User: What is the target, and where does the binder sit?

Reply: It is an Activator of Hsp90 ATPase homologue 1/2-like C-terminal domain-containing protein from Balneolaceae, possibly just one domain of it. The binder, a nanobody, sits against a helical face and neighbouring strands and loops. All structures and binding effects here are model predictions, not experimental findings.

User: The target sequence is: MSRQIKQTYRIQRSTEDVFDALLTPSQICTWWFAQTAIVIPEKNGLYAITWGEDIDNPDYISIATISELIRPERLVLSDFQYHSKEGDLPFDTDLQLEFSLSKENGGTVITVLQTGFPEDESADGFYNSCVQGWTETMTSFLSVLKEKKL

The starting nanobody, numbered sequentially, is: QVQLQESGGGLVQAGGSLRLSCAASEHIRNLMGGGWFRQAPGKEREFVAAILTYDDSTYYADSVKGRFTISRDNAKRTQYLQMSSLKPEDTAVYYCAARHGGPGGYRESAYAYWGQGTQVTVSS

A model of the two together, with the target as the first chain:
């Protein structure tokens, strides 16, 4: 069995605009505070992001495969590989990340679902950090889209 | 390289107020936010408050909502935690921290910069 994180947010922007923000490298760098982003926006395409201060030596690198892309309502990222200056996670991970969008009252409801967190204690710190991390990240995402600074 | 330094801790009576400060030694590029954590003796370090750099949006642990306020002054590279209505349960070492964006993955990686901590003691 595994744990999950599921968070739902609402914003008065079209689903097309919200979905584009998830896939557009310049927008990803804005709302996710990323250093670089590379996206091949198709099934089996690359979804790769780096973070940190030094572009030649990123603090964190996340590499995933787009396992599902149904514009403008569904993006699934799978096969995550994480690279960090601080070393590997203390457990194996089969994380999957899903963004689901639907229309509501002229706006968008977006759900972030992340699955594959181990239930054992070795993953507790990582899981709790991701819960808080998604809350902060989605707050940034909504603020950026509201301001149209993408 | 970047160092965070807390100040403003001390002894305070229950119901009192205290303001913590945290200064960064230099500018941090691509900083998503700052935060405060605390650790009571024999307990795990826990989240207290965060502030995001884009628009100064704030987020608080339930245990401190309505009593604590995080803020920052970008020109001084400083963030603050204003604590009011203090309780003995707030007694802890308080750490300031700063983070880049990240996948929400490895917890220590999410907050890349940490201060040394400042003691807050709330007497009954």
């Amino acid at each position: 069995m595994s744990r999950q994180i599921k968070q739902t947010y609402r914003i008065q922007r079209s689903t097309e605009d919200v979905f584009d923000a998830l896939l557009t490298p310049s927008q990803i760098c804005t709302w996710w505070f990323a250093q670089t982003a590379i996206v091949i926006p198709e099934k089996n395409g690359l979804y790769a992001i780096t973070w940190g201060e030094d572009i030649d030596n990123p603090d964190y690198i996340s590499i995933a495969t787009i396992s599902e892309l149904i514009r403008p309502e569904r993006l699934v990222l799978s096969d995550f590989q994480y690279h960090s200056k601080e070393g590997d996670l203390p457990f194996d991970t089969d994380l999957q990340l899903e963004f689901s969008l639907s229309k509501e009252n002229g706006g968008t409801v977006i759900t972030v679902l992340q699955t594959g967190f181990p239930e054992d204690e070795s993953a507790d710190g990582f899981y709790n950090s991701c819960v808080q991390g998604w809350t902060e990240t989605m707050t940034s995402f909504l603020s950026v889209l509201k301001e149209k600074k993408l | 390289q970047v160092q965070l330094q807390e100040s403003g801790g001390g002894l305070v009576q229950a119901g009192g107020s205290l303001r913590l400060s945290c200064a960064a030694s230099e500018h941090i590029r691509n900083l998503m936010g700052g935060g405060w954590f605390r650790q009571a003796p024999g307990k795990e370090r826990e989240f207290v408050a965060a502030i995001l750099t884009y628009d100064d949006s704030t987020y608080y642990a339930d245990s401190v909502k309505g009593r604590f306020t995080i803020s920052r002054d970008n020109a001084k590279r400083t963030q603050y935690l204003q604590m009011s209505s203090l309780k003995p349960e707030d007694t802890a070492v308080y750490y300031c921290a700063a983070r880049h964006g990240g996948p929400g993955g490895y917890r220590e990686s999410a907050y890349a910069y940490w201060g040394q901590g400042t003691q807050v003691t709330v007497s009954s």

Taking this as the baseline, does a variant with G to F at position 105 hold on as well?

Reply: Yes, about as well in the prediction. In CDR3, glycine grazes target S129 and C130, while phenylalanine rests against Q132, G133 and E136. Binder P103 loses contact with target W51, perhaps offsetting that. The baseline stays.

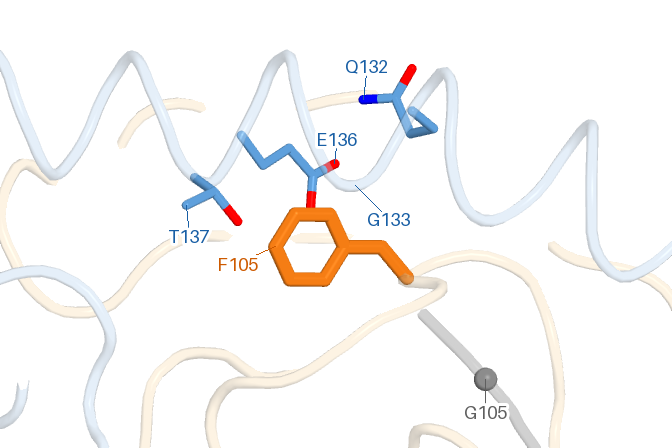
G to F at position 105 near target Q132, G133 and E136, with the old side chain gray, the new orange and the target blue. These views use one predicted model apiece and draw its polar contacts as dashes; only those that persist from model to model count as bonds in the text.

User: Does R to N at position 29 with N to W at position 30 outperform the baseline?

Reply: No, it is predicted to underperform and is dropped. These CDR1 residues originally hydrogen-bond to target E53 and the G52 backbone. The variant has no reliable placement, and neither edit can be singled out.

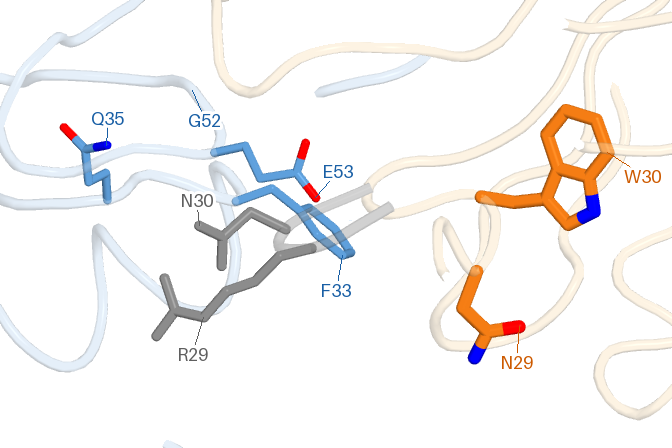
R to N at position 29 and N to W at position 30, overlaid near target G52 and E53.

User: Does G to R at position 102 with G to S at position 104 keep, gain or lose binding?

Reply: It likely loses binding and is set aside. In CDR3, the G102 backbone bonds to target W32, and G104 brushes S129 and C130. The new arrangement is uncertain, though polar side chains may suit these largely hydrophobic surroundings poorly.

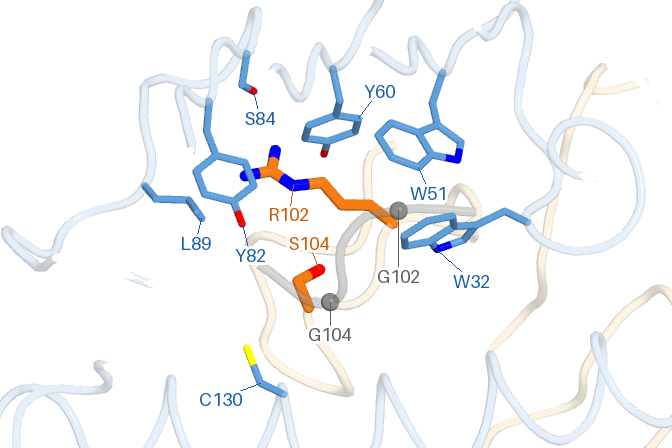
G to R at position 102 and G to S at position 104, near target W32, Y60 and L89.

User: Does the nanobody hold on as well with R to N at position 99?

Reply: No, less well by prediction, so arginine stays. This CDR3 residue forms a salt bridge with target E136. The variant's position is unresolved, plausibly because short, neutral asparagine cannot replace that charge pair.

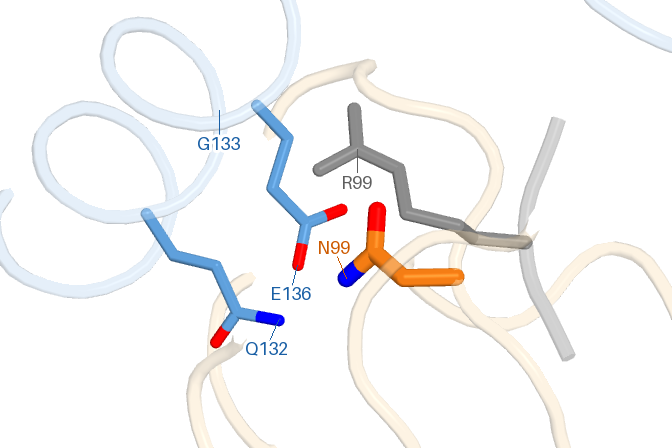
R to N at position 99, near target E136.

User: Does T to W at position 53 with R to M at position 99 beat the baseline?

Reply: No, predicted binding falls, and neither is kept. T53 in CDR2 only skims target F33, and methionine offers E136 length without charge. With no dependable model of the complex, either edit could be responsible.

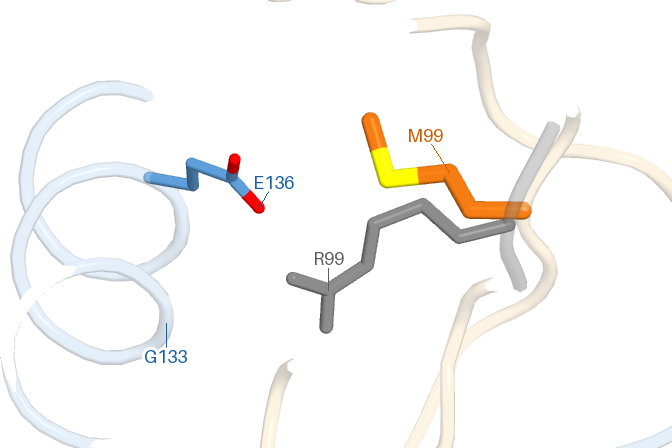
R to M at position 99, near target G133 and E136.

User: What is expected from R to L at position 99 with A to V at position 112?

Reply: A likely loss, so the baseline stands. A112 in CDR3 has no lasting target contact, and the variant cannot be placed reliably. Every replacement for R99 removes the charge facing target E136, suggesting a shared cause.

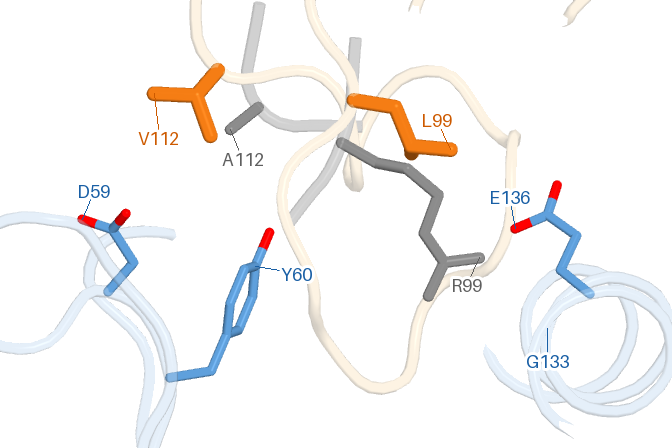
R to L at position 99 and A to V at position 112, near target Y60 and E136.

User: Does G to K at position 104 hold on as well?

Reply: No, the modelled hold weakens, and the edit is dropped. Glycine's light touch on target S129 and C130 gives way to an uncertain fit. Burying a charge near target L89 and L95 may be costly.

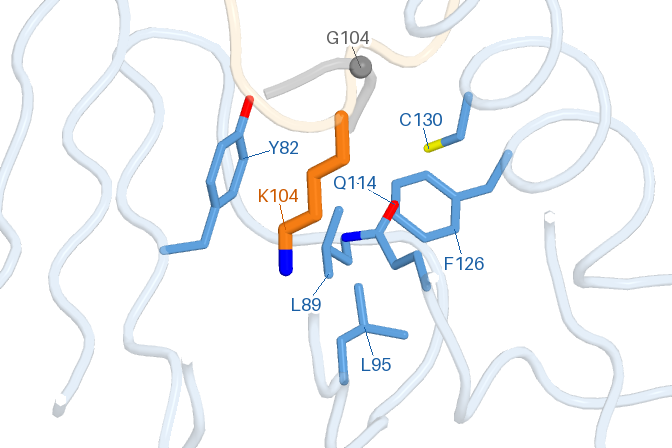
G to K at position 104, near target L89, L95 and F126.

User: Does G to L at position 104 outperform the baseline?

Reply: Yes, by a large predicted margin, and it becomes the baseline. Leucine nestles against target L89 and L95, and its backbone bonds to W134. It appears to fill hydrophobic space that glycine leaves empty and lysine suits poorly. Binder Y106 also meets target C130, while binder R107 leaves S129.

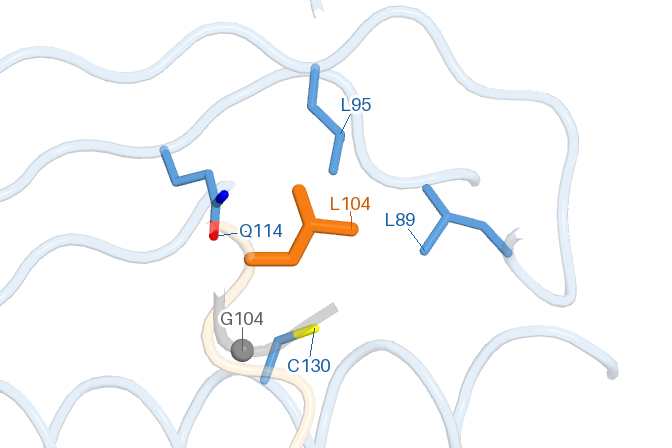
G to L at position 104, near target L89, L95 and Q114.

User: Does G to D at position 101 with L to Q at position 104 keep, gain or lose binding?

Reply: It likely loses a great deal and is discarded. G101 in CDR3 lies lightly against target W32, F33 and W51. No trustworthy arrangement emerges, but aspartate might crowd those rings, and glutamine makes the leucine's position polar.

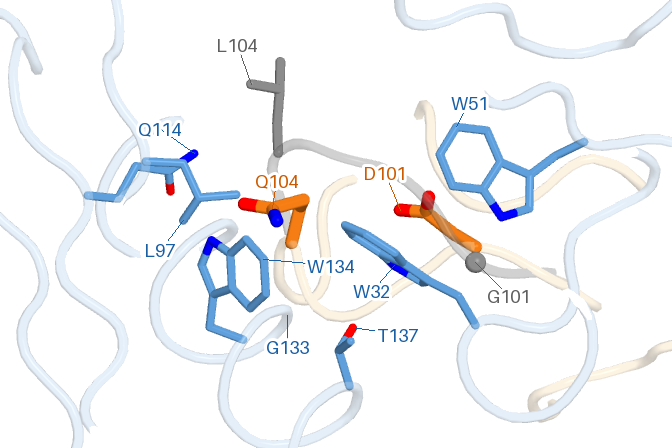
G to D at position 101 and L to Q at position 104, overlaid near target W32, W51 and W134.

User: With G to M at position 102 and G to F at position 105, is the hold as good?

Reply: No, it is predicted to be far weaker, so the baseline stays. G102 bonds to target W32, and G105 now skims G133 and W134 too. The variant's placement is unclear, leaving open which added bulk matters.

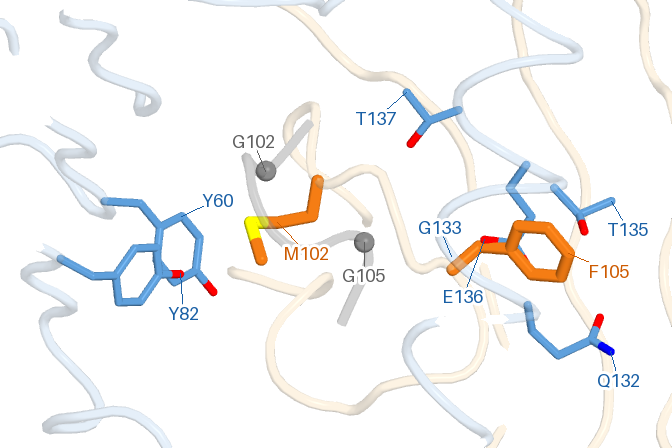
G to M at position 102 and G to F at position 105, overlaid near target Y60 and G133.

User: Does Y to S at position 54 with G to M at position 102 beat the baseline?

Reply: Yes, it is predicted to outperform, and both edits carry forward. In CDR2, tyrosine's contacts with target S143, V144, E147 and K149 give way to serine's hydrogen bonds with S140 and, through its backbone, S143. Binder D55 loses its bond to S143. Methionine keeps the backbone bond to target W32 and adds packing against Y60. Either edit could supply the gain.

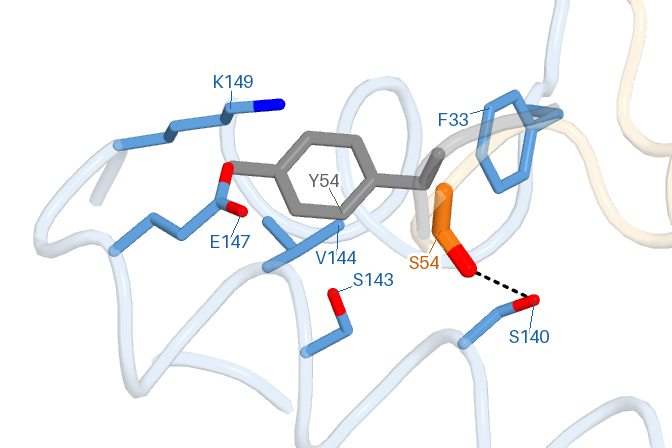
Y to S at position 54, near target S140, S143 and E147.

User: What is expected from G to F at position 105 with Y to W at position 106?

Reply: Likely a large loss, so neither stays. Binder Y106 sits against target P90, F126, S129 and C130, and G105 lies beside the helix. Larger rings may not fit, though the variant's geometry is undetermined.

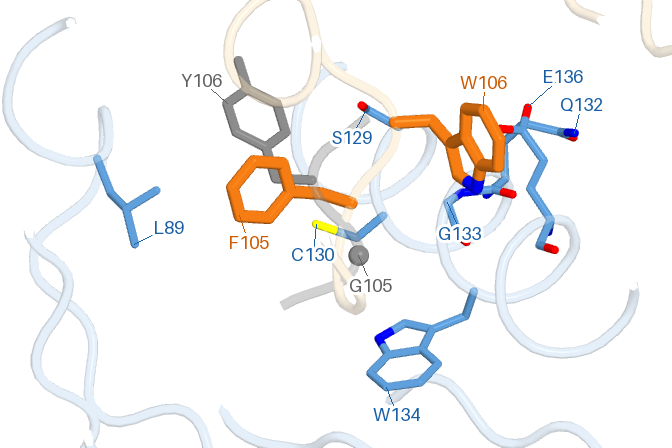
G to F at position 105 and Y to W at position 106, overlaid near target C130 and G133.

User: Does I to R at position 28 with A to D at position 50 hold on as well?

Reply: No, far less well by prediction, and both are dropped. In CDR1, arginine gives up isoleucine's faint contact with target E53. In CDR2, aspartate puts negative charge beside target E136, which alanine merely brushes, so repulsion is a plausible cause. Binder S54 also loses its hydrogen bonds.

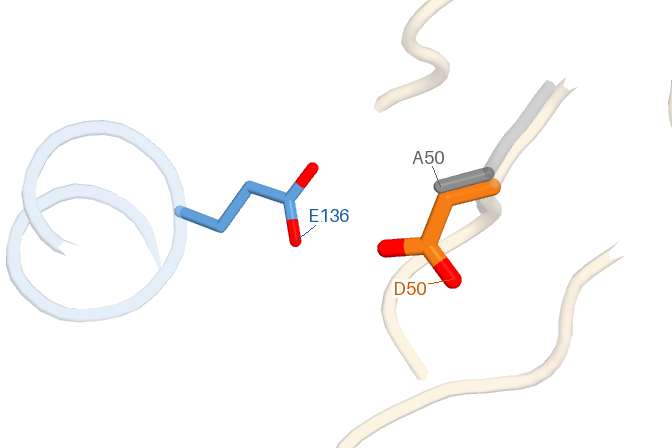
A to D at position 50, near target E136.

User: Does S to G at position 57 outperform the baseline?

Reply: No, it is predicted to underperform badly, so serine stays. Its slight contact with target T139 disappears, too little to explain this alone. Glycine may loosen CDR2: the nanobody shifts, and binder N30 and S54 lose bonds to target A34 and S140.

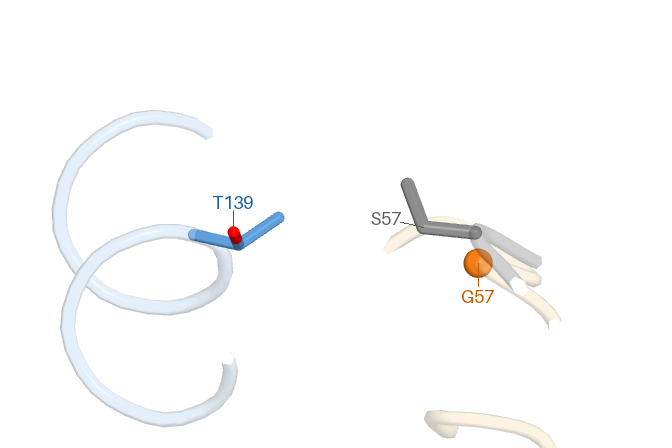
S to G at position 57, near target T139.

User: Does I to E at position 28 with L to I at position 104 keep, gain or lose binding?

Reply: It likely loses binding and is not adopted. Glutamate makes no stable contact, and binder R29 and N30 lose their hydrogen bonds. Leucine touches target F80 and L89, with backbone bonds to Q114 and W134. Isoleucine meets Y82, L89, L95 and F126 without those bonds. Its branching may matter, but the edits are not separated.

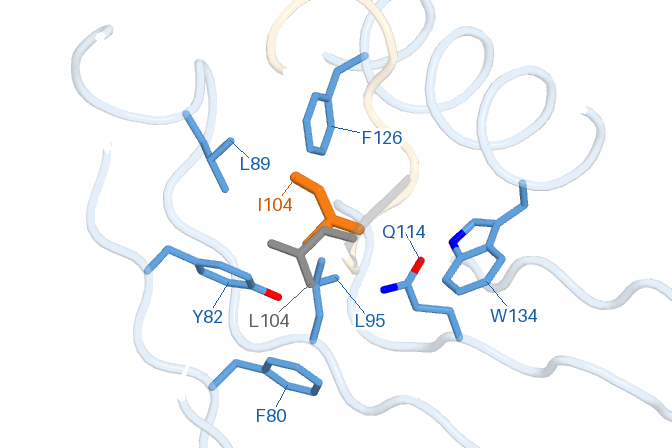
L to I at position 104, near target F80, L89 and W134.

User: Does Y to N at position 59 hold on as well?

Reply: No, the computed hold is much weaker, so tyrosine stays. This CDR2 ring lies against target Q132 and E136 and hydrogen-bonds to T139. Asparagine seems too short, only grazing Q132. New contacts from binder H100 evidently do not compensate.

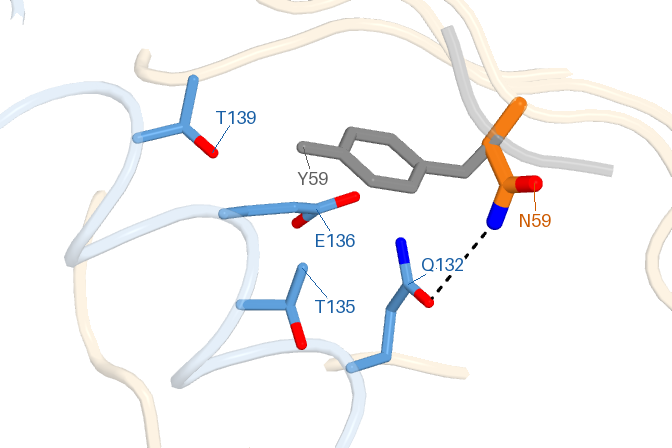
Y to N at position 59, near target Q132, E136 and T139.

User: Does L to K at position 52 beat the baseline?

Reply: No, predicted binding drops sharply, and leucine stays. It packs from CDR2 against target E136 and T139, while the lysine variant finds no convincing fit. Snug nonpolar contact may matter more here than an opposite charge.

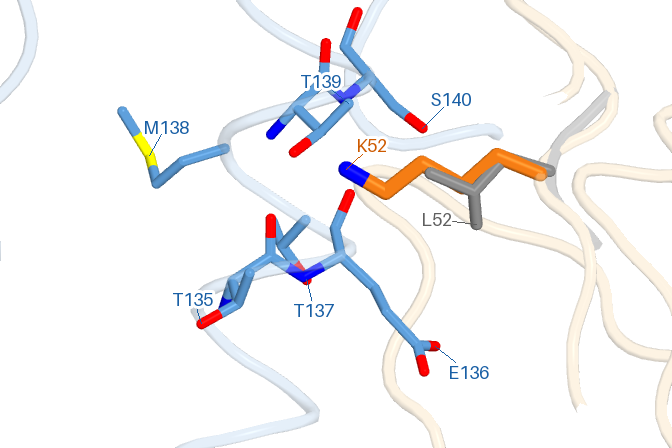
L to K at position 52, overlaid near target E136 and T139.

User: What is expected from L to D at position 31 with G to Y at position 105?

Reply: A large loss is likely, so both are dropped. L31 in CDR1 brushes target F33, and G105 skirts G133 and W134. The variant has no dependable placement, and either the charge or the bulk could be responsible.

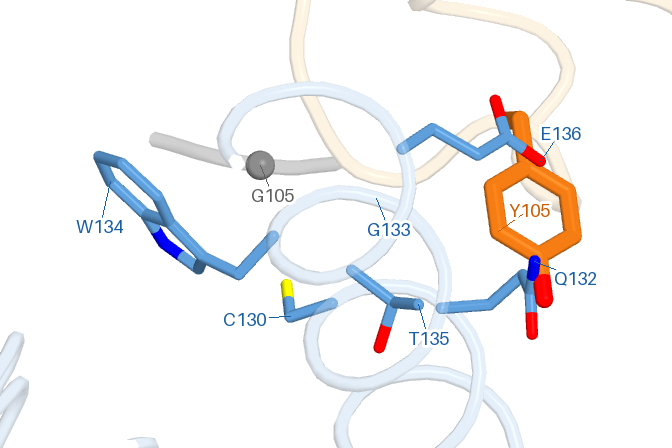
G to Y at position 105, overlaid near target G133 and W134.

User: Which design is best overall, and what does this target want?

Reply: The best carries Y to S at position 54, G to M at position 102 and G to L at position 104. It is predicted to bind far better than the start, with a confidently modelled interface.

Its sequence is: QVQLQESGGGLVQAGGSLRLSCAASEHIRNLMGGGWFRQAPGKEREFVAAILTSDDSTYYADSVKGRFTISRDNAKRTQYLQMSSLKPEDTAVYYCAARHGMPLGYRESAYAYWGQGTQVTVSS

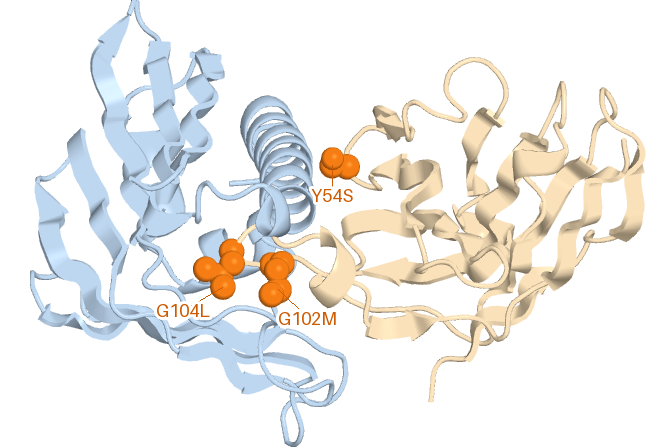
The final complex, target pale blue and nanobody pale orange, with changed side chains as orange spheres.

The predictions favor a hydrophobic CDR3 anchor, leucine at position 104, against target F80 and L89. Along the helix, they favor arginine at 99 pairing with target E136, leucine at 52 and tyrosine at 59 for packing, and serine at 57, perhaps for loop shape. Serine at 54, bonding to target S140, and methionine at 102, against target Y60, are supported as a pair.

They disfavor losing the charge at 99 and placing lysine at 52 or 104. More tentatively, since these edits come with others, they argue against acidic side chains at 50 or 101, polar ones at 104, and large rings at 105 once leucine occupies 104.